# A nanobody against the transcriptional regulator MraZ

The surface this nanobody covers on MraZ, from a Bacillota bacterium, is largely acidic: a glutamate-rich helical stretch beside strands that carry further carboxylates. All structures and binding effects described here come from computation, and none has been measured.

Target sequence: MFIGSYTHAIDDKQRLKLPSTFRQKISADTVVLAKGDGEARHITLYPWETWQEYVAPIRKKALHDYKYRQYMRVKFSSAAEVKIDSQGRVLLPKSLLDFSGINKDVEIIGVGDYVELWAPECFGKEVEEVEELSGQFLDYMARRESD

Starting nanobody: QVQLVESGGGLVQAGGSLRLSCAASGRTLRRKSVGWFRQAPGKEREIVGAILRNNDDTYYADSVRGRVTISRDYAQNTVYLQMNSLKPEDTAVYYCAATYAARIESVLEESSYAYWGQGTQVTVSS

This is the structural model for those sequences.
């Protein structure tokens, strides 16, 4: 269970040191980095086992459903399997850094079963939008529930 | 997008004090670090100090340490630069700027700041 947030910097070789509390919760030496789903641009870091659980149902459906095969093609071609080194660092591929807008600073966010990596501006804007609209969102959800 | 407007500049005698204000509109400064910069005639723009997001820790350049204080009013969405014991060398255009960065190393770098005010002139006479 990944909870909380940290701000770290990538080094000159584009490696990110994972917070020690997060590193301790990853048993394998391998993680998967992928583009985050949705409109906001971030990187998702999956423990190896979590990635396998995430993709298993999609892989099964893709045997017989072309739209699932299209999704897999795009998702897997932009994902990277990376090792955590002896100092707890992971290499962030340039394509994922470019996609996410990460230059130096990284917001490292625990989201239950996986971790998200954000450029500070992108994450800050995301939080500000959610906080500004929280009352409207709760009203929207209440109306749909009571219908 | 956040819009920043500086105010409080003007002419002051050496040894005097001024308080500059950086008022924000459009978006909150709550989740941003704010830096104060200045540019004297013929000089490169330099950091004066900053207030970090989250914890409001402050940093001050050596040239102004002990003479300036940065504070934040969350309710008014405003950051202040209180300057005391002003010297003619403090004469410059003063800018406030904002960034989502939280690490001091990034907050000290001008390139980390995406949002800038238009500046306010401070002139310190002998």
């Amino acid at each position: 269970m990944f909870i909380g947030s940290y701000t770290h910097a990538i080094d000159d070789k584009q490696r990110l040191k994972l917070p020690s509390t997060f590193r301790q919760k990853i048993s394998a030496d391998t993680v998967v980095l992928a583009k985050g789903d949705g409109e906001a641009r971030h990187i998702t870091l999956y423990p190896w086992e979590t990635w396998q659980e995430y993709v298993a149902p999609i892989r099964k459906k893709a045997l017989h459903d072309y739209k699932y095969r299209q999704y897999m093609r795009v998702k897997f071609s932009s994902a990277a399997e990376v090792k955590i080194d002896s100092q707890g660092r992971v290499l962030l591929p340039k394509s994922l850094l470019d996609f996410s807008g990460i230059n130096k600073d990284v917001e490292i966010i625990g989201v239950g079963d996986y971790v998200e990596l954000w450029a500070p501006e992108c994450f800050g804007k995301e939080v500000e939008e959610v906080e500004e609209l929280s009352g409207q969102f709760l009203d929207y959800m209440a109306r749909r529930e009571s219908d | 997008q956040v819009q920043l407007v500086e105010s409080g500049g003007g002419l002051v005698q050496a040894g005097g004090s001024l308080r500059l204000s950086c008022a924000a509109s459009g978006r909150t400064l709550r989740r941003k670090s704010v830096g104060w910069f200045r540019q004297a005639p013929g000089k490169e723009r330099e950091i004066v100090g900053a207030i970090l997001r989250n914890n409001d820790d402050t940093y001050y350049a050596d040239s102004v340490r002990g003479r300036v204080t940065i504070s934040r009013d969350y309710a008014q969405n405003t950051v202040y630069l209180q300057m005391n014991s002003l010297k003619p060398e403090d004469t410059a255009v003063y800018y406030c700027a904002a960034t989502y960065a939280a690490r001091i190393e990034s907050v000290l770098e001008e390139s980390s700041y995406a949002y800038w005010g238009q500046g306010t002139q401070v002139t310190v006479s002998s």

Numbering is sequential along each chain and follows no antibody scheme. In the starting model, Arg27 and Lys32 of CDR1 pair with the target's Glu132 and Glu128, and Arg53 of CDR2 with its Glu107. From CDR3, Tyr100 lies against the target helix, while Arg103 and Ser106 engage the target's Asp105. Each trial modifies the working design, meaning the best so far, and is compared with it.

## Trial 1

R31W with R103K comes out far behind in the prediction. In the working design, Arg31 rests on the target's Val127, while Arg103 lies across its Thr7, His8 and Ala9 and pairs with its Asp105. The variant cannot be placed reliably, so the new contacts are unknown.

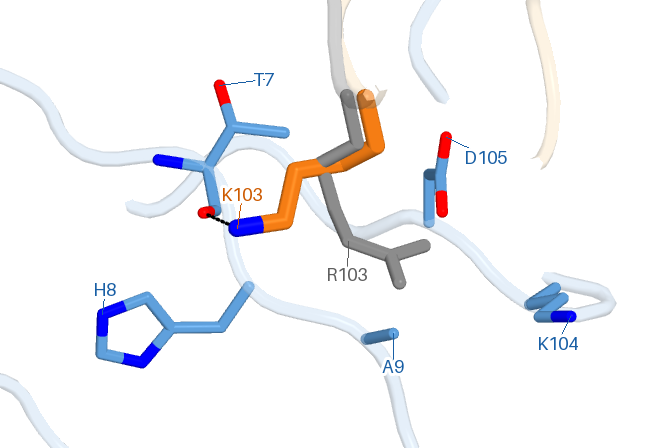
R103K near target Thr7, His8, Ala9 and Asp105, with the old side chain gray, the new one orange and target residues blue. Dashes in these pictures mark polar contacts in a single prediction; the discussion ignores those that don't recur across predictions.

## Trial 2

R53K and S106Y are predicted to diminish binding greatly. Arg53 normally forms a salt bridge with the target's Glu107, and Ser106 a hydrogen bond with its Asp105. Tyrosine may be too bulky for the serine's place, but without a dependable model of the complex that remains a guess.

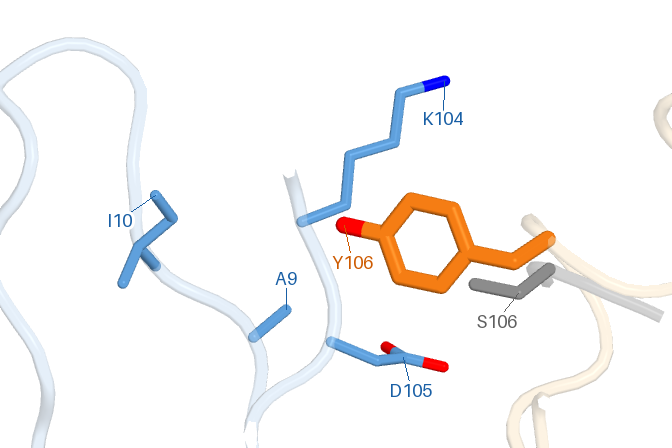
S106Y near target Ala9, Ile10, Lys104 and Asp105.

## Trial 3

For R27V with Y100W, the predicted effect is negative. Valine cannot reproduce Arg27's salt bridge to the target's Glu132, and tryptophan lacks the hydroxyl of Tyr100, which hydrogen-bonds to target Glu128. Either could matter, though how this variant sits is uncertain.

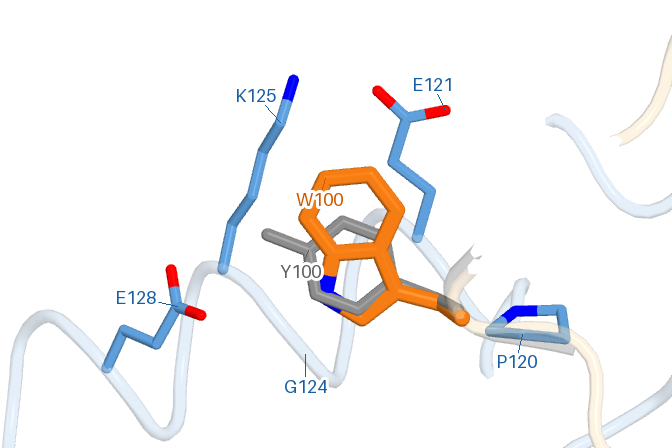
Y100W beside target Pro120, Glu121, Gly124, Lys125 and Glu128.

## Trial 4

Y100K plus A102L is computed to be strongly unfavorable. Tyr100 covers the target helix from Pro120 to Glu128, whereas Ala102 only grazes target Thr7. Lysine matches the surface in charge but may substitute poorly for a broad ring. No trustworthy placement emerges to test that idea.

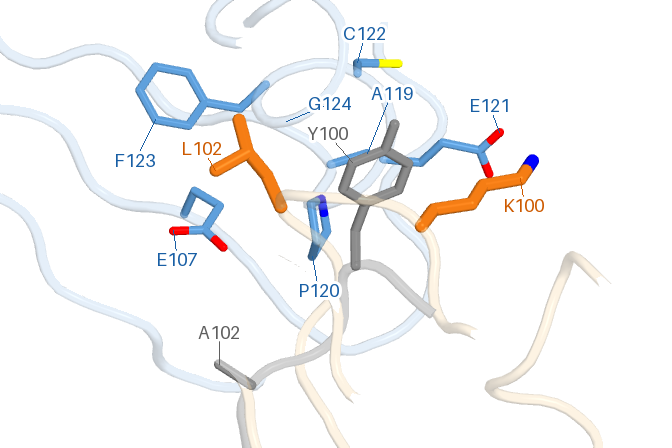
Y100K and A102L, laid onto the working design's pose, near target Glu107, Pro120, Glu121 and Gly124.

## Trial 5

R31H with A101H comes out ahead in the prediction. His31 keeps the arginine's contact with the target's Val127, extends to its Glu128 and Glu131, and hydrogen-bonds to the latter. Where Ala101 merely brushes target Asp105 and Pro120, His101 sits against both and hydrogen-bonds to the aspartate.

A compact ring that can donate a hydrogen bond plausibly suits these sites, where carboxylates adjoin nonpolar side chains. The two contributions cannot be separated here, and both replacements enter the working design.

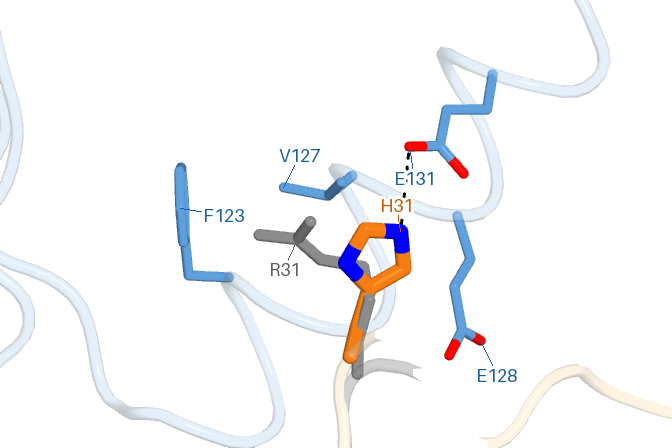
R31H among target Phe123, Val127, Glu128 and Glu131.

## Trial 6

T28I and R103Q have a strongly negative predicted effect. Binder position 28 hardly reaches the target's Glu128 with either side chain. Gln103 still meets target Thr7 and Asp105, but gives up the salt bridge and the packing against His8 and Ala9. The loss of arginine's charge and reach is the likelier cause.

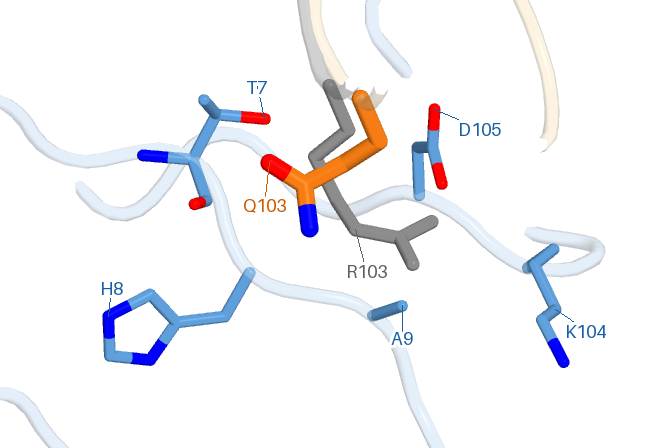
R103Q beside target Thr7, His8, Ala9 and Asp105.

## Trial 7

N54D with A114I is predicted to boost binding. Binder position 54 makes no lasting target contact before or after. Ile114, however, reaches the target's Glu121, which the alanine does not, so the larger branched side chain may usefully extend the interface. An indirect contribution from Asp54 cannot be excluded, and both replacements are carried forward.

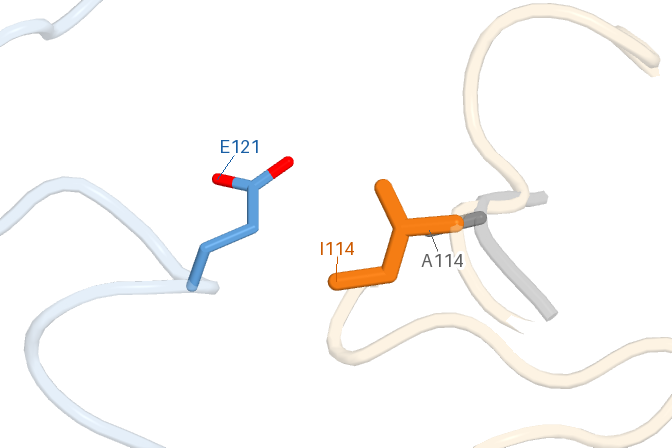
A114I next to target Glu121.

## Trial 8

R27Y with Y115W falls far behind in the prediction. Arg27's packing and salt bridge with the target's Glu132 give way to a glancing tyrosine contact with its Glu128. Trp115 loses only Tyr115's marginal contact with target Lys125, which points toward the missing charge pair as the larger cost.

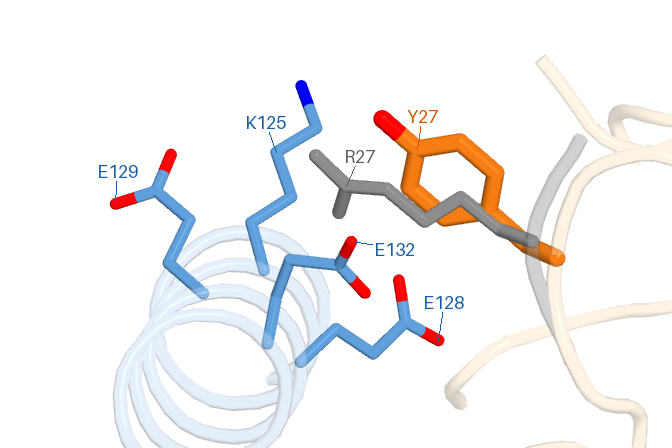
R27Y near target Lys125, Glu128, Glu129 and Glu132.

## Trial 9

Together, R27K and R103S are computed to be highly unfavorable. Lys27 retains the salt bridge to the target's Glu132 without the packing. Ser103 hydrogen-bonds to target Asp105, including through backbone, but has no charge and leaves the Thr7 to Ala9 strand uncovered. The new hydrogen bonds apparently do not repay these losses.

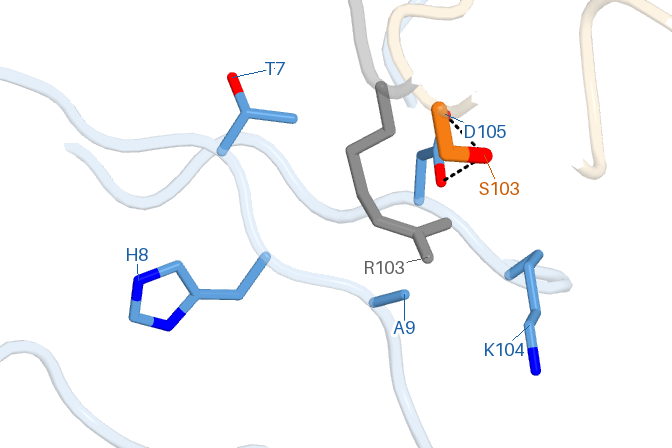
R103S beside target Thr7, His8, Ala9 and Asp105.

## Trial 10

H31R and Y100S are predicted to diminish binding sharply. The restored Arg31 holds only the target's Val127, losing Glu128 and Glu131. Ser100 keeps target Pro120 and Glu121, hydrogen-bonding to the latter, but falls short of Gly124, Lys125 and Glu128.

Nearby, the binder's Thr99 and Ala102 gain contacts with target Glu121 and Thr7 respectively, while Arg103 slips off target His8. Reduced coverage of the helix probably outweighs the gains.

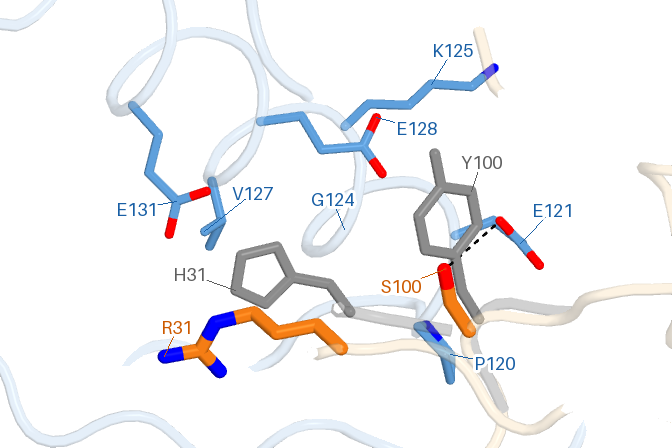
Y100S and H31R along target Pro120, Glu121, Val127, Glu128 and Glu131.

## Trial 11

The predicted effect of H31R with H101T is negative. This time Arg31 forms a salt bridge with the target's Glu131, yet of the histidine's packing partners it retains only Val127. Thr101 keeps the hydrogen bond to target Asp105 but no longer nestles against it or Pro120. Since polar links survive at both sites, the fit of the rings seems to matter.

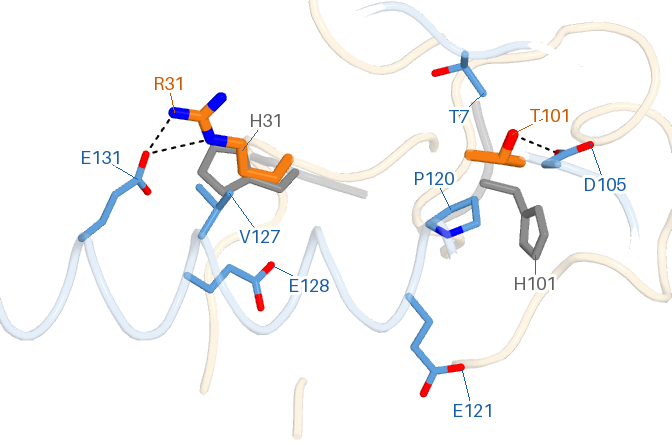
H31R and H101T with target Asp105, Pro120, Val127 and Glu131.

## Trial 12

R53K with Y100W comes out far behind in the prediction. Lys53 preserves the salt bridge to the target's Glu107 but drops arginine's hydrogen bond to its Thr7. Trp100 covers the same helical residues as tyrosine, without the hydrogen bond to target Glu128. Each conservative replacement thus removes a polar link, and either or both may be responsible.

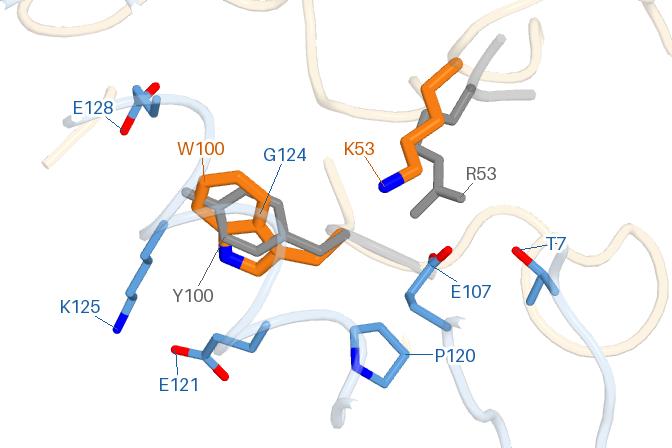
Y100W and R53K with target Thr7, Glu107, Gly124 and Glu128.

## Trial 13

R27K plus S106R is computed to be very unfavorable. Lys27 again pairs with the target's Glu132 without arginine's packing. Arg106 trades serine's hydrogen bond to target Asp105 for faint contacts with Asn103, Lys104 and Asp105, and the binder's Arg103 loses target His8. Added positive charge seems of little use where it finds no partner.

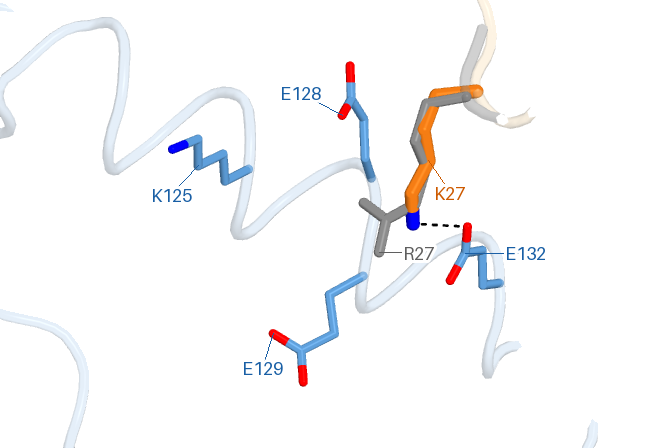
R27K near target Lys125, Glu128, Glu129 and Glu132.

## Trial 14

G26S and K32G are predicted to diminish binding. Ser26 loses glycine's slight contact with the target's Glu132, and Gly32 forfeits the salt bridge to its Glu128. The loop's other contacts shift: Thr28 hydrogen-bonds to target Glu128, and Arg27 switches from target Glu132 to Glu131. Both the lost charge and altered loop flexibility could contribute.

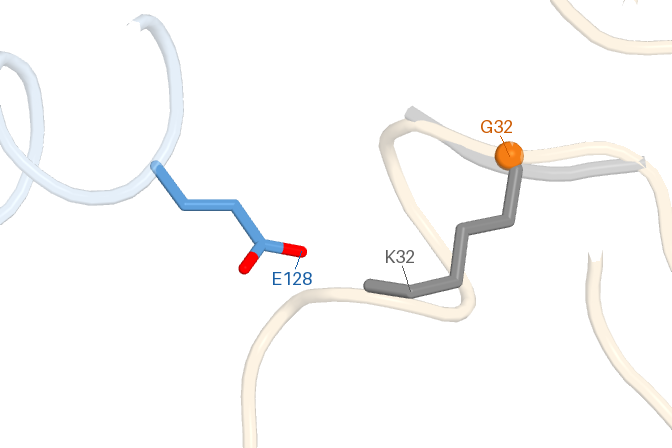
K32G opposite target Glu128.

## Trial 15

For Y100R with R103K, the predicted effect is strongly negative. The pair removes the aromatic ring from the target helix and the guanidinium group from target Asp105. Although the binder becomes more positive, the modelling finds no convincing arrangement, so new contacts cannot explain the result.

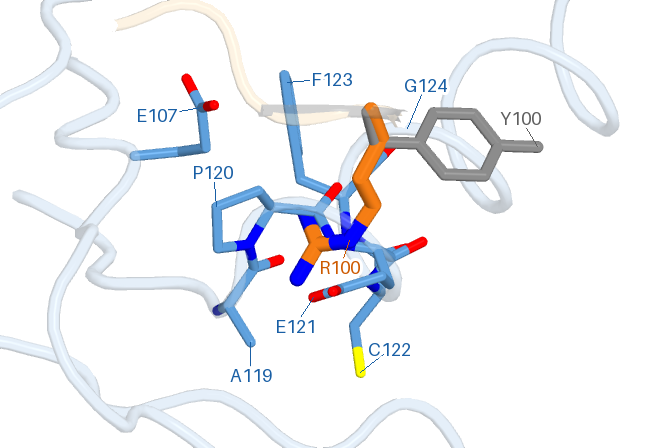
Y100R, laid onto the working design's pose, near target Glu107, Pro120, Glu121 and Gly124.

## Trial 16

R103Y with I114S lands far behind in the prediction. Tyrosine cannot supply Arg103's salt bridge to the target's Asp105, and serine offers less surface than Ile114 presents to its Glu121. These are inferences from the old contacts, since the variant's position is unresolved.

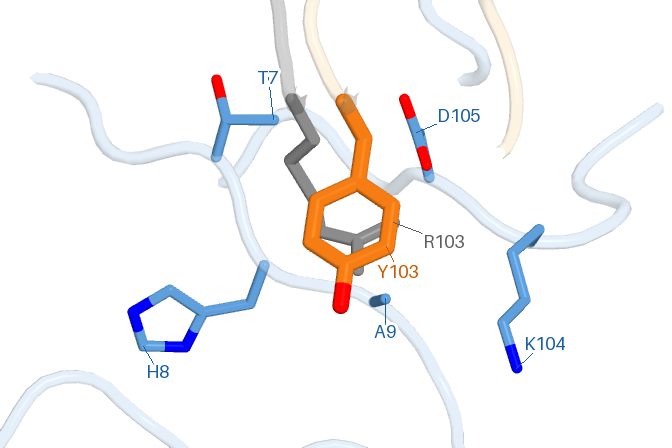
R103Y beside target Thr7, His8, Ala9 and Asp105.

## What this target wants from a binder

The best design is that of trial 7, carrying R31H, N54D, A101H and A114I. It comes out far ahead of the start in the prediction, with a confidently modelled interface.

Final nanobody: QVQLVESGGGLVQAGGSLRLSCAASGRTLRHKSVGWFRQAPGKEREIVGAILRDNDDTYYADSVRGRVTISRDYAQNTVYLQMNSLKPEDTAVYYCAATYHARIESVLEESSYIYWGQGTQVTVSS

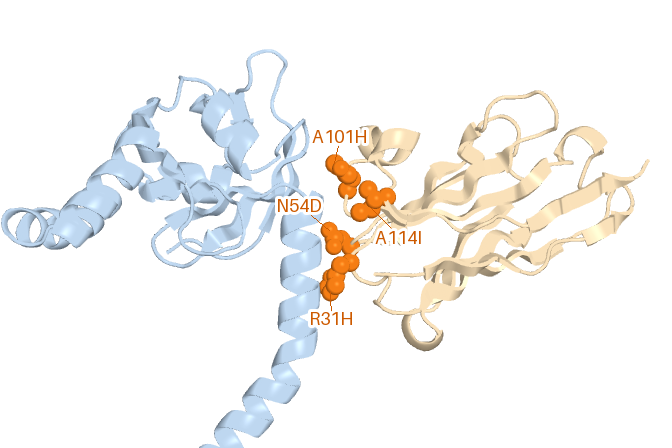
The final complex, with the target pale blue, the binder pale orange and side chains that differ from the start as orange spheres.

The predictions favor side chains that both lie against this surface and engage its carboxylates, although paired replacements leave individual contributions uncertain. In CDR3, that means Tyr100 along the target helix, bonded to Glu128, and Arg103 across the target's Thr7 to Ala9, paired with Asp105. The binder's His101 and small, polar Ser106 share that aspartate, while Ile114 adds bulk against target Glu121.

In the other loops, the favored arrangement has His31 against the target's Val127 and Glu131, with Arg27, Lys32 and Arg53 supplying positive charge to its Glu132, Glu128 and Glu107 respectively.

The predictions argue against replacing the binder's Tyr100 or Arg103, putting a large residue at its position 106, stripping charge from Arg27 or Lys32, or treating lysine as equivalent to arginine. Even on this acidic surface, positive charge appears to help only where the side chain also fits.